# Designing a nanobody against a Streptomyces DUF4192 family protein

The target is a DUF4192 family protein from Streptomyces.

Target sequence: MVSSEIILGLQDPQTRDAALSTGEGDDLPYERQLWGNLARRCVPPHTDKAPPLLTLLGWAAWRQGDTTTASHAFTDALDIYPGYTLAGLLLGEIRTECDPASILEVFRDEAARFTASRADLDTL

Starting nanobody, numbered sequentially along the chain: QVQLQESGGGLVQAGGSLRLSCAASGNISKSLSMGWYRQAPGKEREFVAAIYSRGYTNYADSVKGRFTISRDNAKNTVYLQMNSLKPEDTAVYYCASNFNRYWGQGTQVTVSS

This is the structural model for those sequences.
């Protein structure tokens, strides 16, 4: 899949939200590099495509304990689009010194619940 | 799964006040932040206010100083106190939780001039 297809796919909230729930500790440096590289490709006139990538970058950085990079990435997303709600919510929680593991649990519980619900439908 | 129920909407004259409530039920032990959004006819839904873990709050510039978000954890309810209302505040107001994964049905607020 080429870079432009990944960037465009992440404009879809469901695709972006799936990316929030993935990755374990050893995957996070790769994810930071991927999202950072893709965000840098969002140059004019496509700057408005960057907020999901910046948000994923910041989320991966936060999970590694790098709250400085995380806060900058979320702020950059909001500077591009002040209405990018996910970045705003994450920036608010990082300011409260919330443990990102609690947030990851929310994202993963929803993904697991959706998968279980779909399996039930398939067996009817 | 979380169910959200808004209440407190209505018609009010400019300069008046309303208090919206959002009662949460279901599996709420994992909810961290809750927020209010609004949508006027022909416009995109926009952020109004959020309350985060440990009580930090944030507001849209257009409502800062007039609106106050608060939470009553004993009642699992989030409130939006809206003072000095303007006709521009007319919208359907929605409550959201779990990073906007759950939404209420909305409550209409109409501010007459």
């Amino acid at each position: 899949m080429v870079s432009s297809e990944i960037i465009l796919g992440l404009q879809d909230p469901q695709t972006r939200d799936a990316a929030l729930s993935t990755g374990e500790g050893d995957d996070l440096p790769y994810e930071r590099q991927l999202w950072g590289n893709l965000a840098r490709r969002c140059v004019p006139p496509h700057t408005d495509k960057a907020p999901p990538l910046l948000t994923l970058l910041g989320w991966a950085a936060w999970r590694q304990g790098d709250t400085t990079t995380a806060s900058h990435a979320f702020t950059d997303a909001l500077d591009i689009y002040p209405g990018y709600t996910l970045a705003g919510l994450l920036l608010g929680e990082i300011r409260t010194e919330c443990d990102p593991a609690s947030i990851l649990e929310v994202f993963r519980d929803e993904a697991a619940r959706f998968t279980a619900s779909r399996a039930d439908l398939d067996t009817l | 799964q979380v169910q959200l129920q808004e209440s407190g909407g209505g018609l009010v004259q400019a300069g008046g006040s309303l208090r919206l409530s959002c009662a949460a039920s279901g599996n709420i032990s994992k909810s961290l932040s809750m927020g209010w959004y609004r949508q006027a006819p022909g416009k995109e839904r926009e952020f109004v206010a959020a309350i985060y873990s440990r009580g930090y709050t944030n507001y849209a510039d257009s409502v800062k100083g007039r609106f106050t978000i608060s939470r009553d954890n004993a009642k699992n309810t989030v409130y939006l106190q809206m003072n000095s209302l303007k006709p521009e505040d007319t919208a359907v107001y929605y409550c959201a939780s779990n990073f906007n994964r759950y939404w209420g049905q909305g409550t209409q607020v109409t501010v007459s001039s």

All structures and outcomes here are computed predictions, and none has been checked by experiment.

## The CDR2 and CDR3 loops

What does S53->K do in the binder's CDR2, where the serine hydrogen-bonds to target E93 and T96? Predicted binding is stronger, and this design becomes the baseline, the best so far on which each trial builds. K53 gives up those bonds and rests against target T96 and C98. Binder S33 now bonds to E93, while binder Y102 loses touch with target E110. A long, positive side chain may suit the acidic surroundings, although it forms no salt bridge.

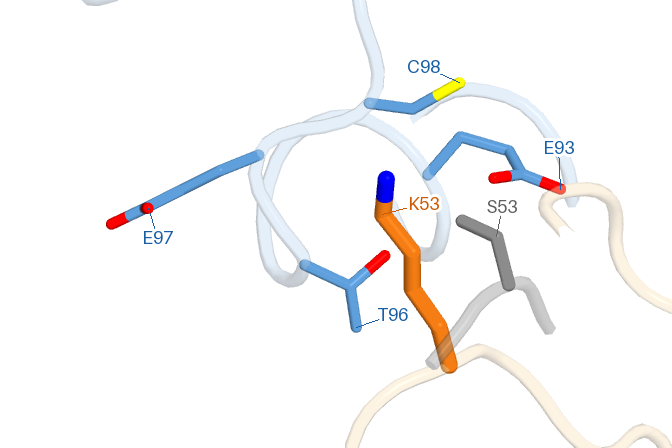
S53->K beside target E93, T96, E97 and C98, with the old side chain gray, the new one orange and target residues blue. In every panel, a dashed line is a polar contact in that particular model; the description keeps to bonds found in a majority of the models.

What happens with F99->E and Y102->M together in CDR3? F99 nestles among target L89, L90, E93, I103 and F107, and Y102 hydrogen-bonds to target R113. The modelled interaction gets much weaker, and both edits are dropped. No reliable binding position emerges. Burying a carboxylate in a largely hydrophobic pocket beside E93 is probably costly, though the trial cannot separate that from the loss of the tyrosine.

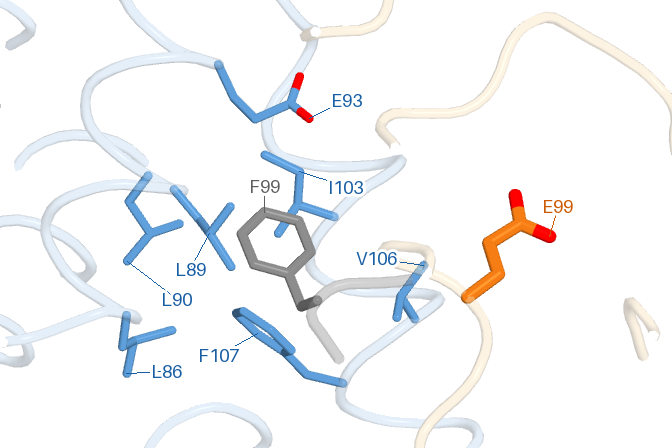
F99->E overlaid on the baseline's pose, with target L89, L90, E93, I103 and F107.

How does the binder respond to R54->E with N100->D? R54 in CDR2 forms a salt bridge with target E97, while N100 in CDR3 only grazes target T85 and L89. The pair is far inferior by the score and is discarded. The model cannot place this binder with confidence. E54 would face a like charge and D100 would bring charge near a leucine, so either could be responsible.

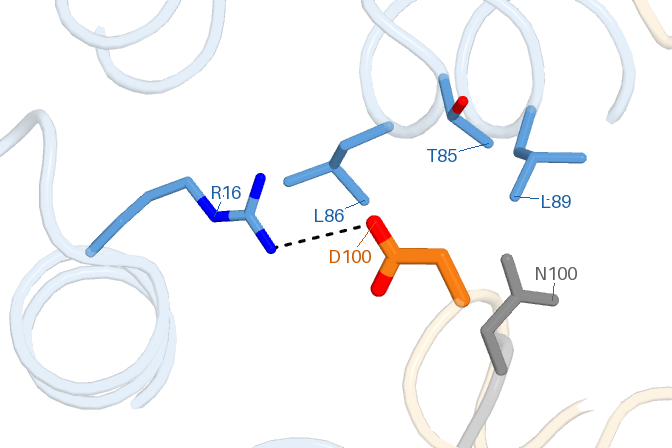
N100->D near target R16, T85, L86 and L89.

What follows from R101->W, at a CDR3 arginine that pairs with target D17 and lies against F107 and E110? Predicted binding is about the same, so the baseline stays. The tryptophan touches the same residues without the salt bridge, and binder Y102 recovers its hydrogen bond to E110. The charge pair seems dispensable, or the other contacts make up for it.

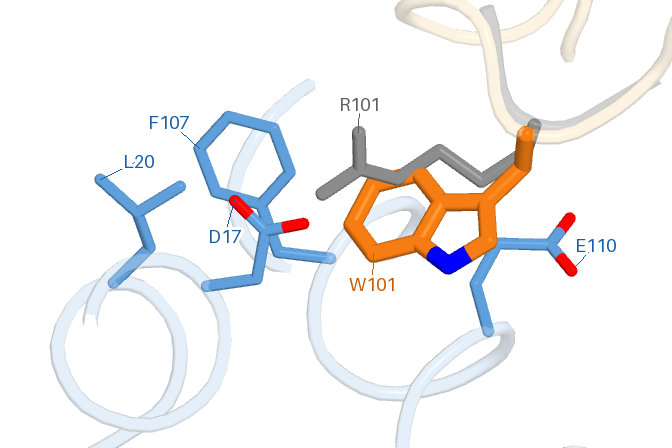
R101->W among target D17, L20, F107 and E110.

## CDR1 and the surface around target V106

Where does L32->H lead, given that this CDR1 leucine leans on target V106? The design is superior by the score, and H32 joins K53 in the baseline. The histidine contacts target E93, S102 and I103 and hydrogen-bonds to S102, while binder Y102 regains its bond to target E110. A ring that can both pack and hydrogen-bond probably fits this partly polar spot better than leucine does.

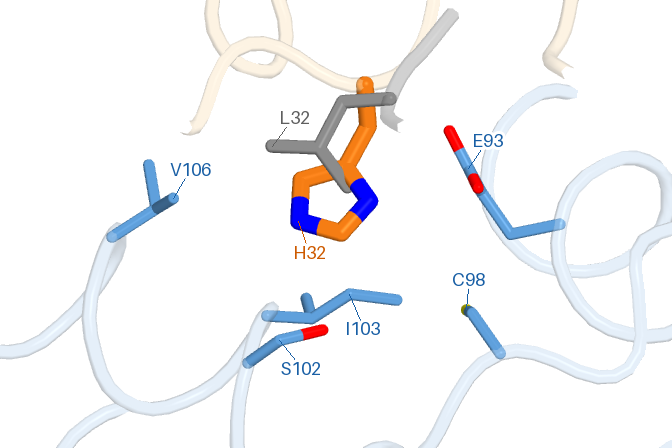
L32->H with target E93, S102, I103 and V106.

What is the effect of combining K30->L with F99->R? K30 in CDR1 makes a salt bridge with target E105, and F99 occupies the pocket lined by target L89, L90, I103 and F107. Predicted binding is much weaker, and neither edit is kept. The complex has no dependable arrangement. A charge at 99 is again a plausible cause, but the lost salt bridge may also contribute.

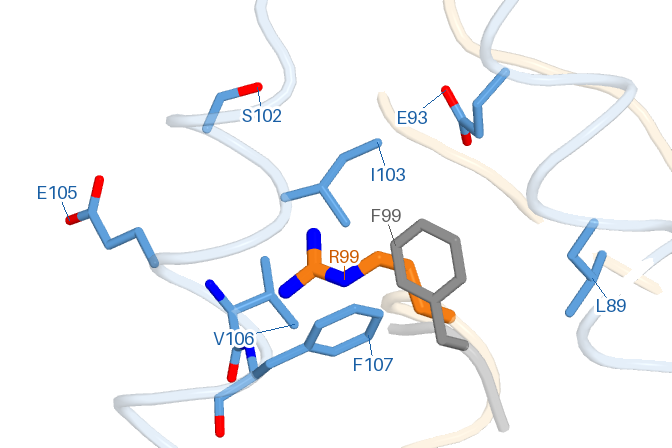
F99->R superimposed on the baseline's pose, near target L89, E93, I103 and F107.

## The flanks of the interface

How do Y52->S and Y102->N play out together? Y52 in CDR2 covers target L89, G92, E93 and T96 and hydrogen-bonds to the backbone of G88, while Y102 bonds to target E110 and R113. The result is far inferior by the score, so both tyrosines stay. S52 reaches only G92 and E93, and N102 has no lasting contact. Binder S33, K53 and R54 pick up new contacts, but these apparently cannot replace what the two rings supplied.

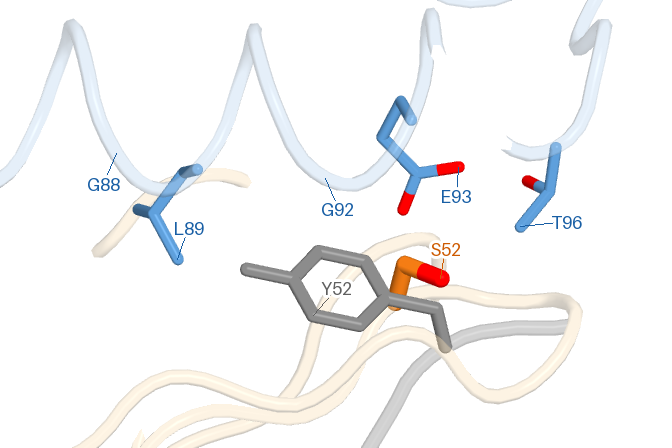
Y52->S against target G88, L89, G92, E93 and T96.

What does K53->Y change, with the lysine currently resting on target T96? The modelled interaction gets much weaker, and K53 remains. The tyrosine still touches T96 and adds target C98, so the contacts do not explain the drop. Lost positive charge or the bulk of a rigid ring may be involved.

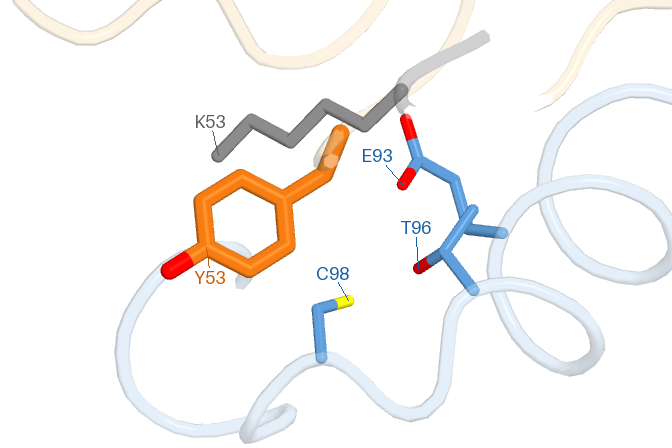
K53->Y next to target E93, T96 and C98.

What comes of R101->S, which shortens the side chain that meets target D17, F107 and E110? The score hardly moves, and the baseline is unchanged. S101 touches only E110, while binder F99 gains contact with target L86 and binder Y102 packs against target R113. With both tryptophan and serine tolerated, position 101 seems to need neither charge nor size.

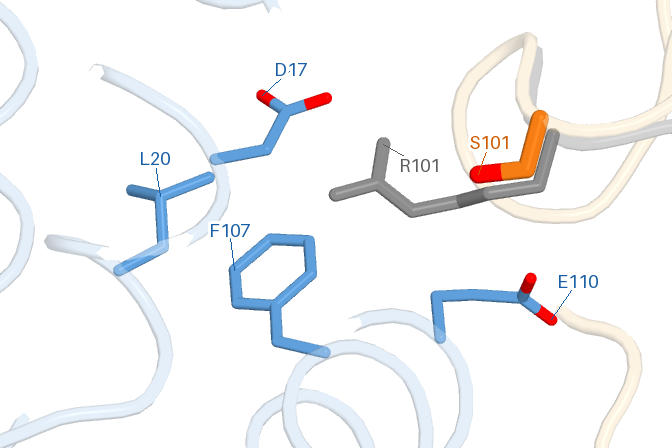
R101->S with target D17, L20, F107 and E110.

How does the CDR2 pair K53->R and Y56->F compare with the baseline? K53 lies against target T96, and Y56 against target R95. Predicted binding is essentially unchanged, and the edits are not carried forward. R53 contacts T96 and C98, and F56 sits on T96. The edits preserve a positive charge and an aromatic ring respectively, which may be enough, though opposing effects could also cancel.

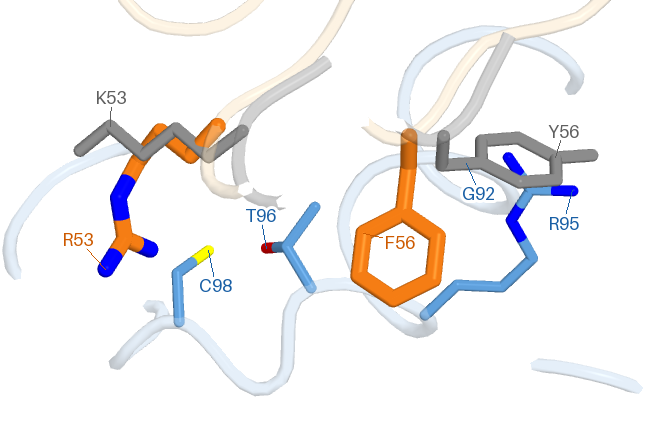
K53->R and Y56->F beside target G92, R95, T96 and C98.

## The side chains beside target L89

What happens when F99->I puts a branched hydrophobic side chain where the ring meets target L89, L90, E93, I103 and F107? This design is far inferior by the score and is set aside. The model finds no convincing way to dock it. Because the edit stands alone, it shows that hydrophobicity is not sufficient here. The pocket probably needs the reach and flat shape of phenylalanine.

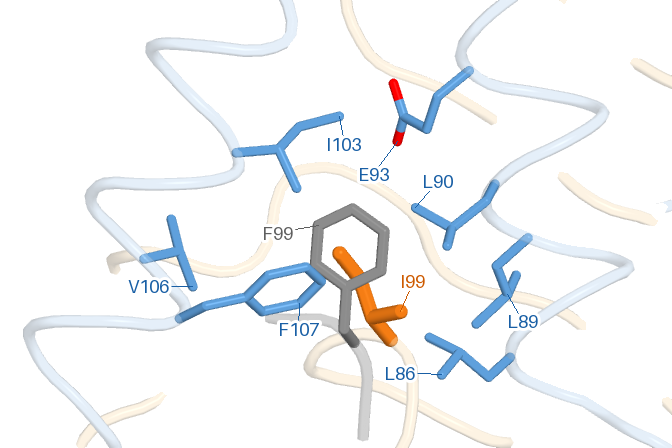
F99->I among target L86, L89, L90, I103, V106 and F107.

And what of Y52->M together with R101->A? Y52 spans the target helix from G88 to T96, and R101 holds its salt bridge to target D17 beside F107 and E110. Predicted binding becomes much weaker, so the baseline stands. The binder's placement is now uncertain. Since 101 has tolerated very different residues, the methionine is the likelier cause, but this trial does not isolate it.

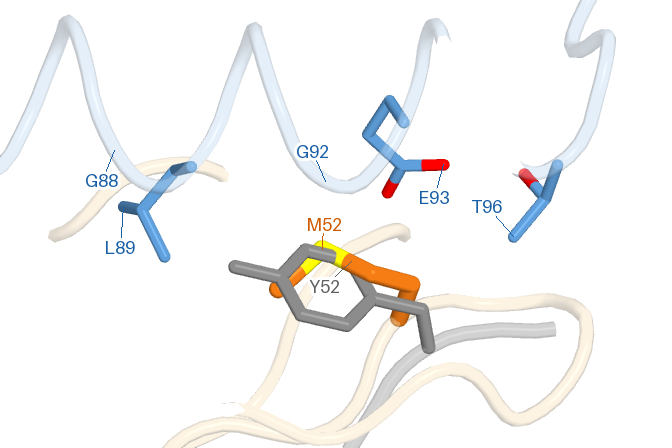
Y52->M near target G88, L89, G92, E93 and T96.

How does Y52->R fare alone, replacing the ring that lies over target L89, G92, E93 and T96 and bonds to G88? The modelled interaction gets far weaker, and the edit is dropped. No trustworthy pose is found, even though arginine could in principle pair with E93. Glycines leave this face of the helix shallow, and a flexible charged chain probably covers it less well than a ring.

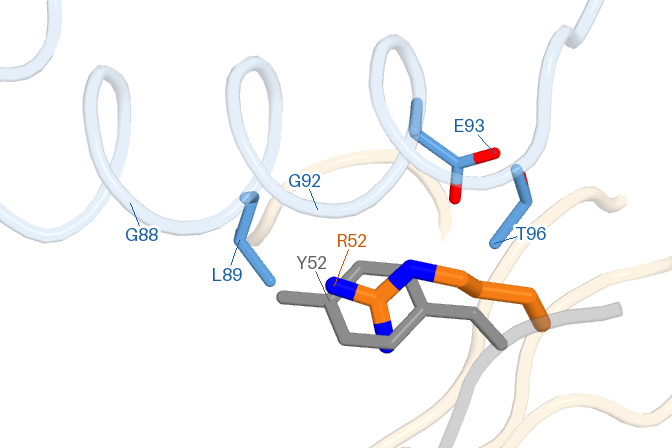
Y52->R facing target G88, L89, G92, E93 and T96.

What does Y52->W do at that same stretch, where the tyrosine bonds to the backbone of target G88 and covers L89 through T96? Predicted binding is stronger, and W52 enters the baseline alongside H32 and K53. The tryptophan keeps the packing on L89, G92, E93 and T96, and its hydrogen bond goes to the backbone of L89. The broader ring likely covers the shallow surface more fully while still offering a hydrogen-bond donor.

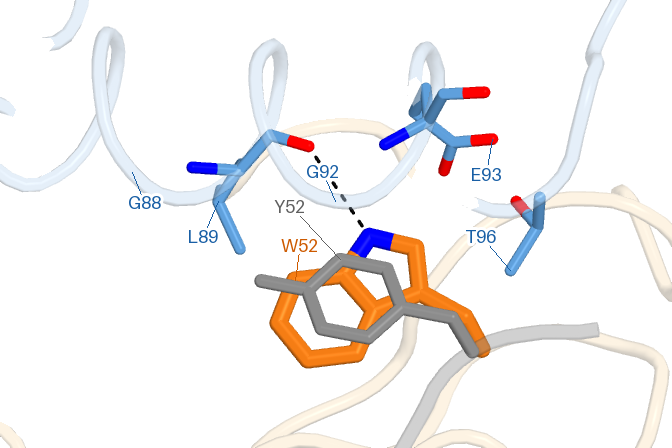
Y52->W over target G88, L89, G92, E93 and T96.

## Contacts around target E93, E97 and T85

What results from H32->I combined with R54->H? H32 hydrogen-bonds to target S102 and touches E93 and I103, while R54 pairs with target E97. By the score the variant is far inferior, and both edits are discarded. It has no well-defined position on the target. Isoleucine cannot make the bond to S102, and a mostly neutral histidine is a poor partner for E97, so either loss or both may matter.

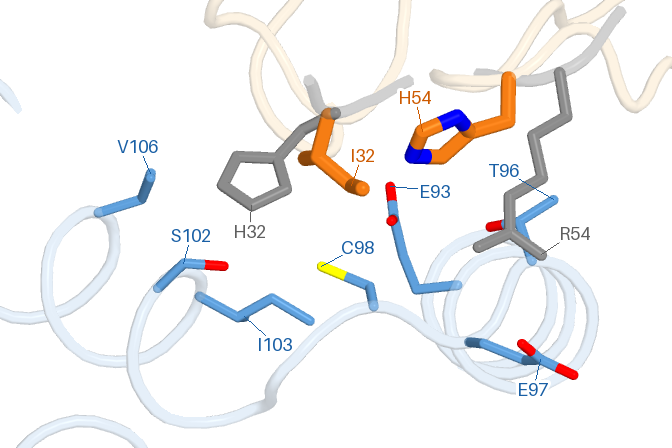
H32->I and R54->H laid over the baseline's pose, with target E93, E97, S102 and I103.

Where does W52->D take the design, given the tryptophan's packing on target L89, G92, E93 and T96 and its bond to the L89 backbone? Much weaker binding is predicted, and W52 is retained. The model cannot settle on a pose. Aspartate is probably too short to cover the helix, and it brings a negative charge close to E93.

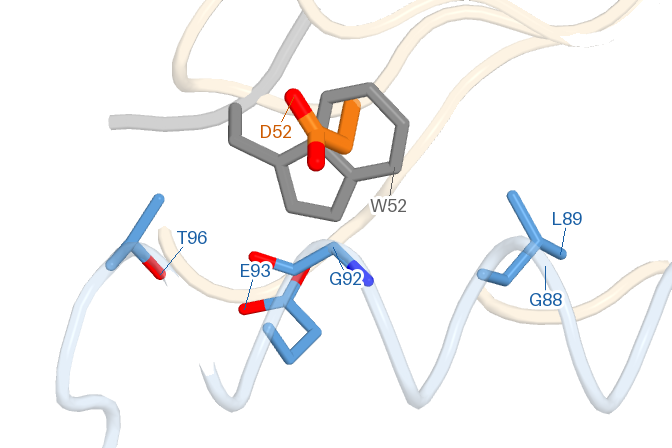
W52->D beside target G88, L89, G92, E93 and T96.

What do R54->K and N100->L do as a pair? R54 has the salt bridge with target E97, and N100 only brushes target T85 and L89. The modelled interaction gets stronger, and both edits are kept. K54 preserves the salt bridge, and L100 packs against T85, L89 and target L124. In the binder's framework, E44 now touches target T123 and R45 pairs with target D120. The added hydrophobic packing is a plausible reason, though neither edit is tried alone.

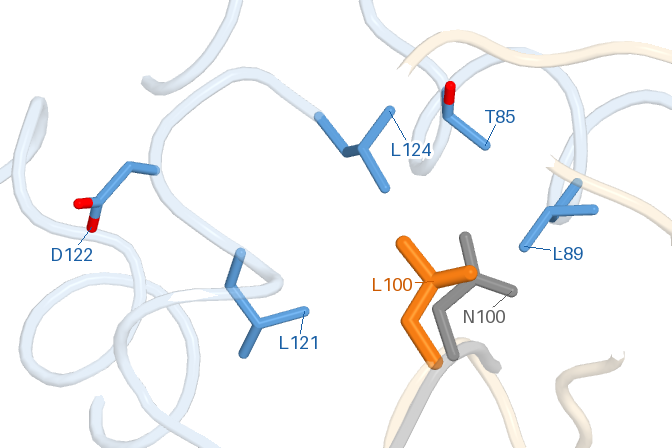
N100->L with target T85, L89, L121 and L124.

## The whole interface

The best design overall carries L32->H, Y52->W, S53->K, R54->K and N100->L. It is far superior to the start by the score, and its interface is predicted with confidence.

Final sequence: QVQLQESGGGLVQAGGSLRLSCAASGNISKSHSMGWYRQAPGKEREFVAAIWKKGYTNYADSVKGRFTISRDNAKNTVYLQMNSLKPEDTAVYYCASNFLRYWGQGTQVTVSS

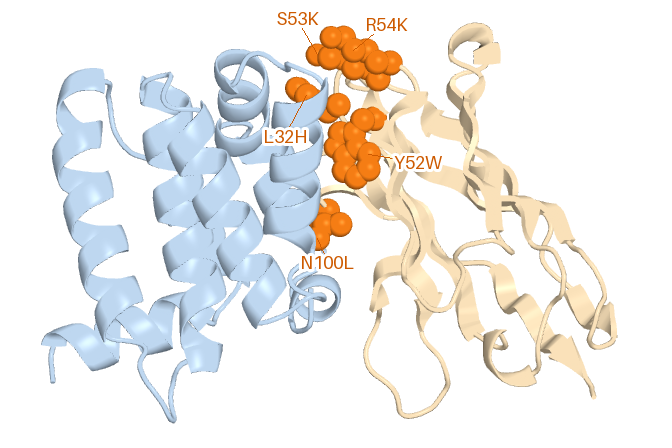
The final complex, with the target pale blue, the binder pale orange and the side chains that differ from the start as orange spheres.

The predictions favor a binder anchored by aromatic rings at 99 and 52. Phenylalanine at 99 fills the pocket formed by target L89, L90, I103 and F107. At 52, a broad ring with a hydrogen-bond donor suits the helix around target G92, and tryptophan does better than tyrosine.

Around these anchors, the models prefer histidine at binder position 32, bonding to target S102, and long, positive side chains at 53 and 54, the latter paired with target E97. Leucine at 100, favored together with K54, extends the hydrophobic contact toward target L124, where framework residues Y37, R45 and W103 also pack. Position 101 appears to be the most forgiving.

The predictions argue against isoleucine at 99, arginine or aspartate at 52, and tyrosine at 53. With less certainty, because these edits come only in pairs, they also disfavor a charge at 99, serine or methionine at 52, and giving up the positive charge at 54.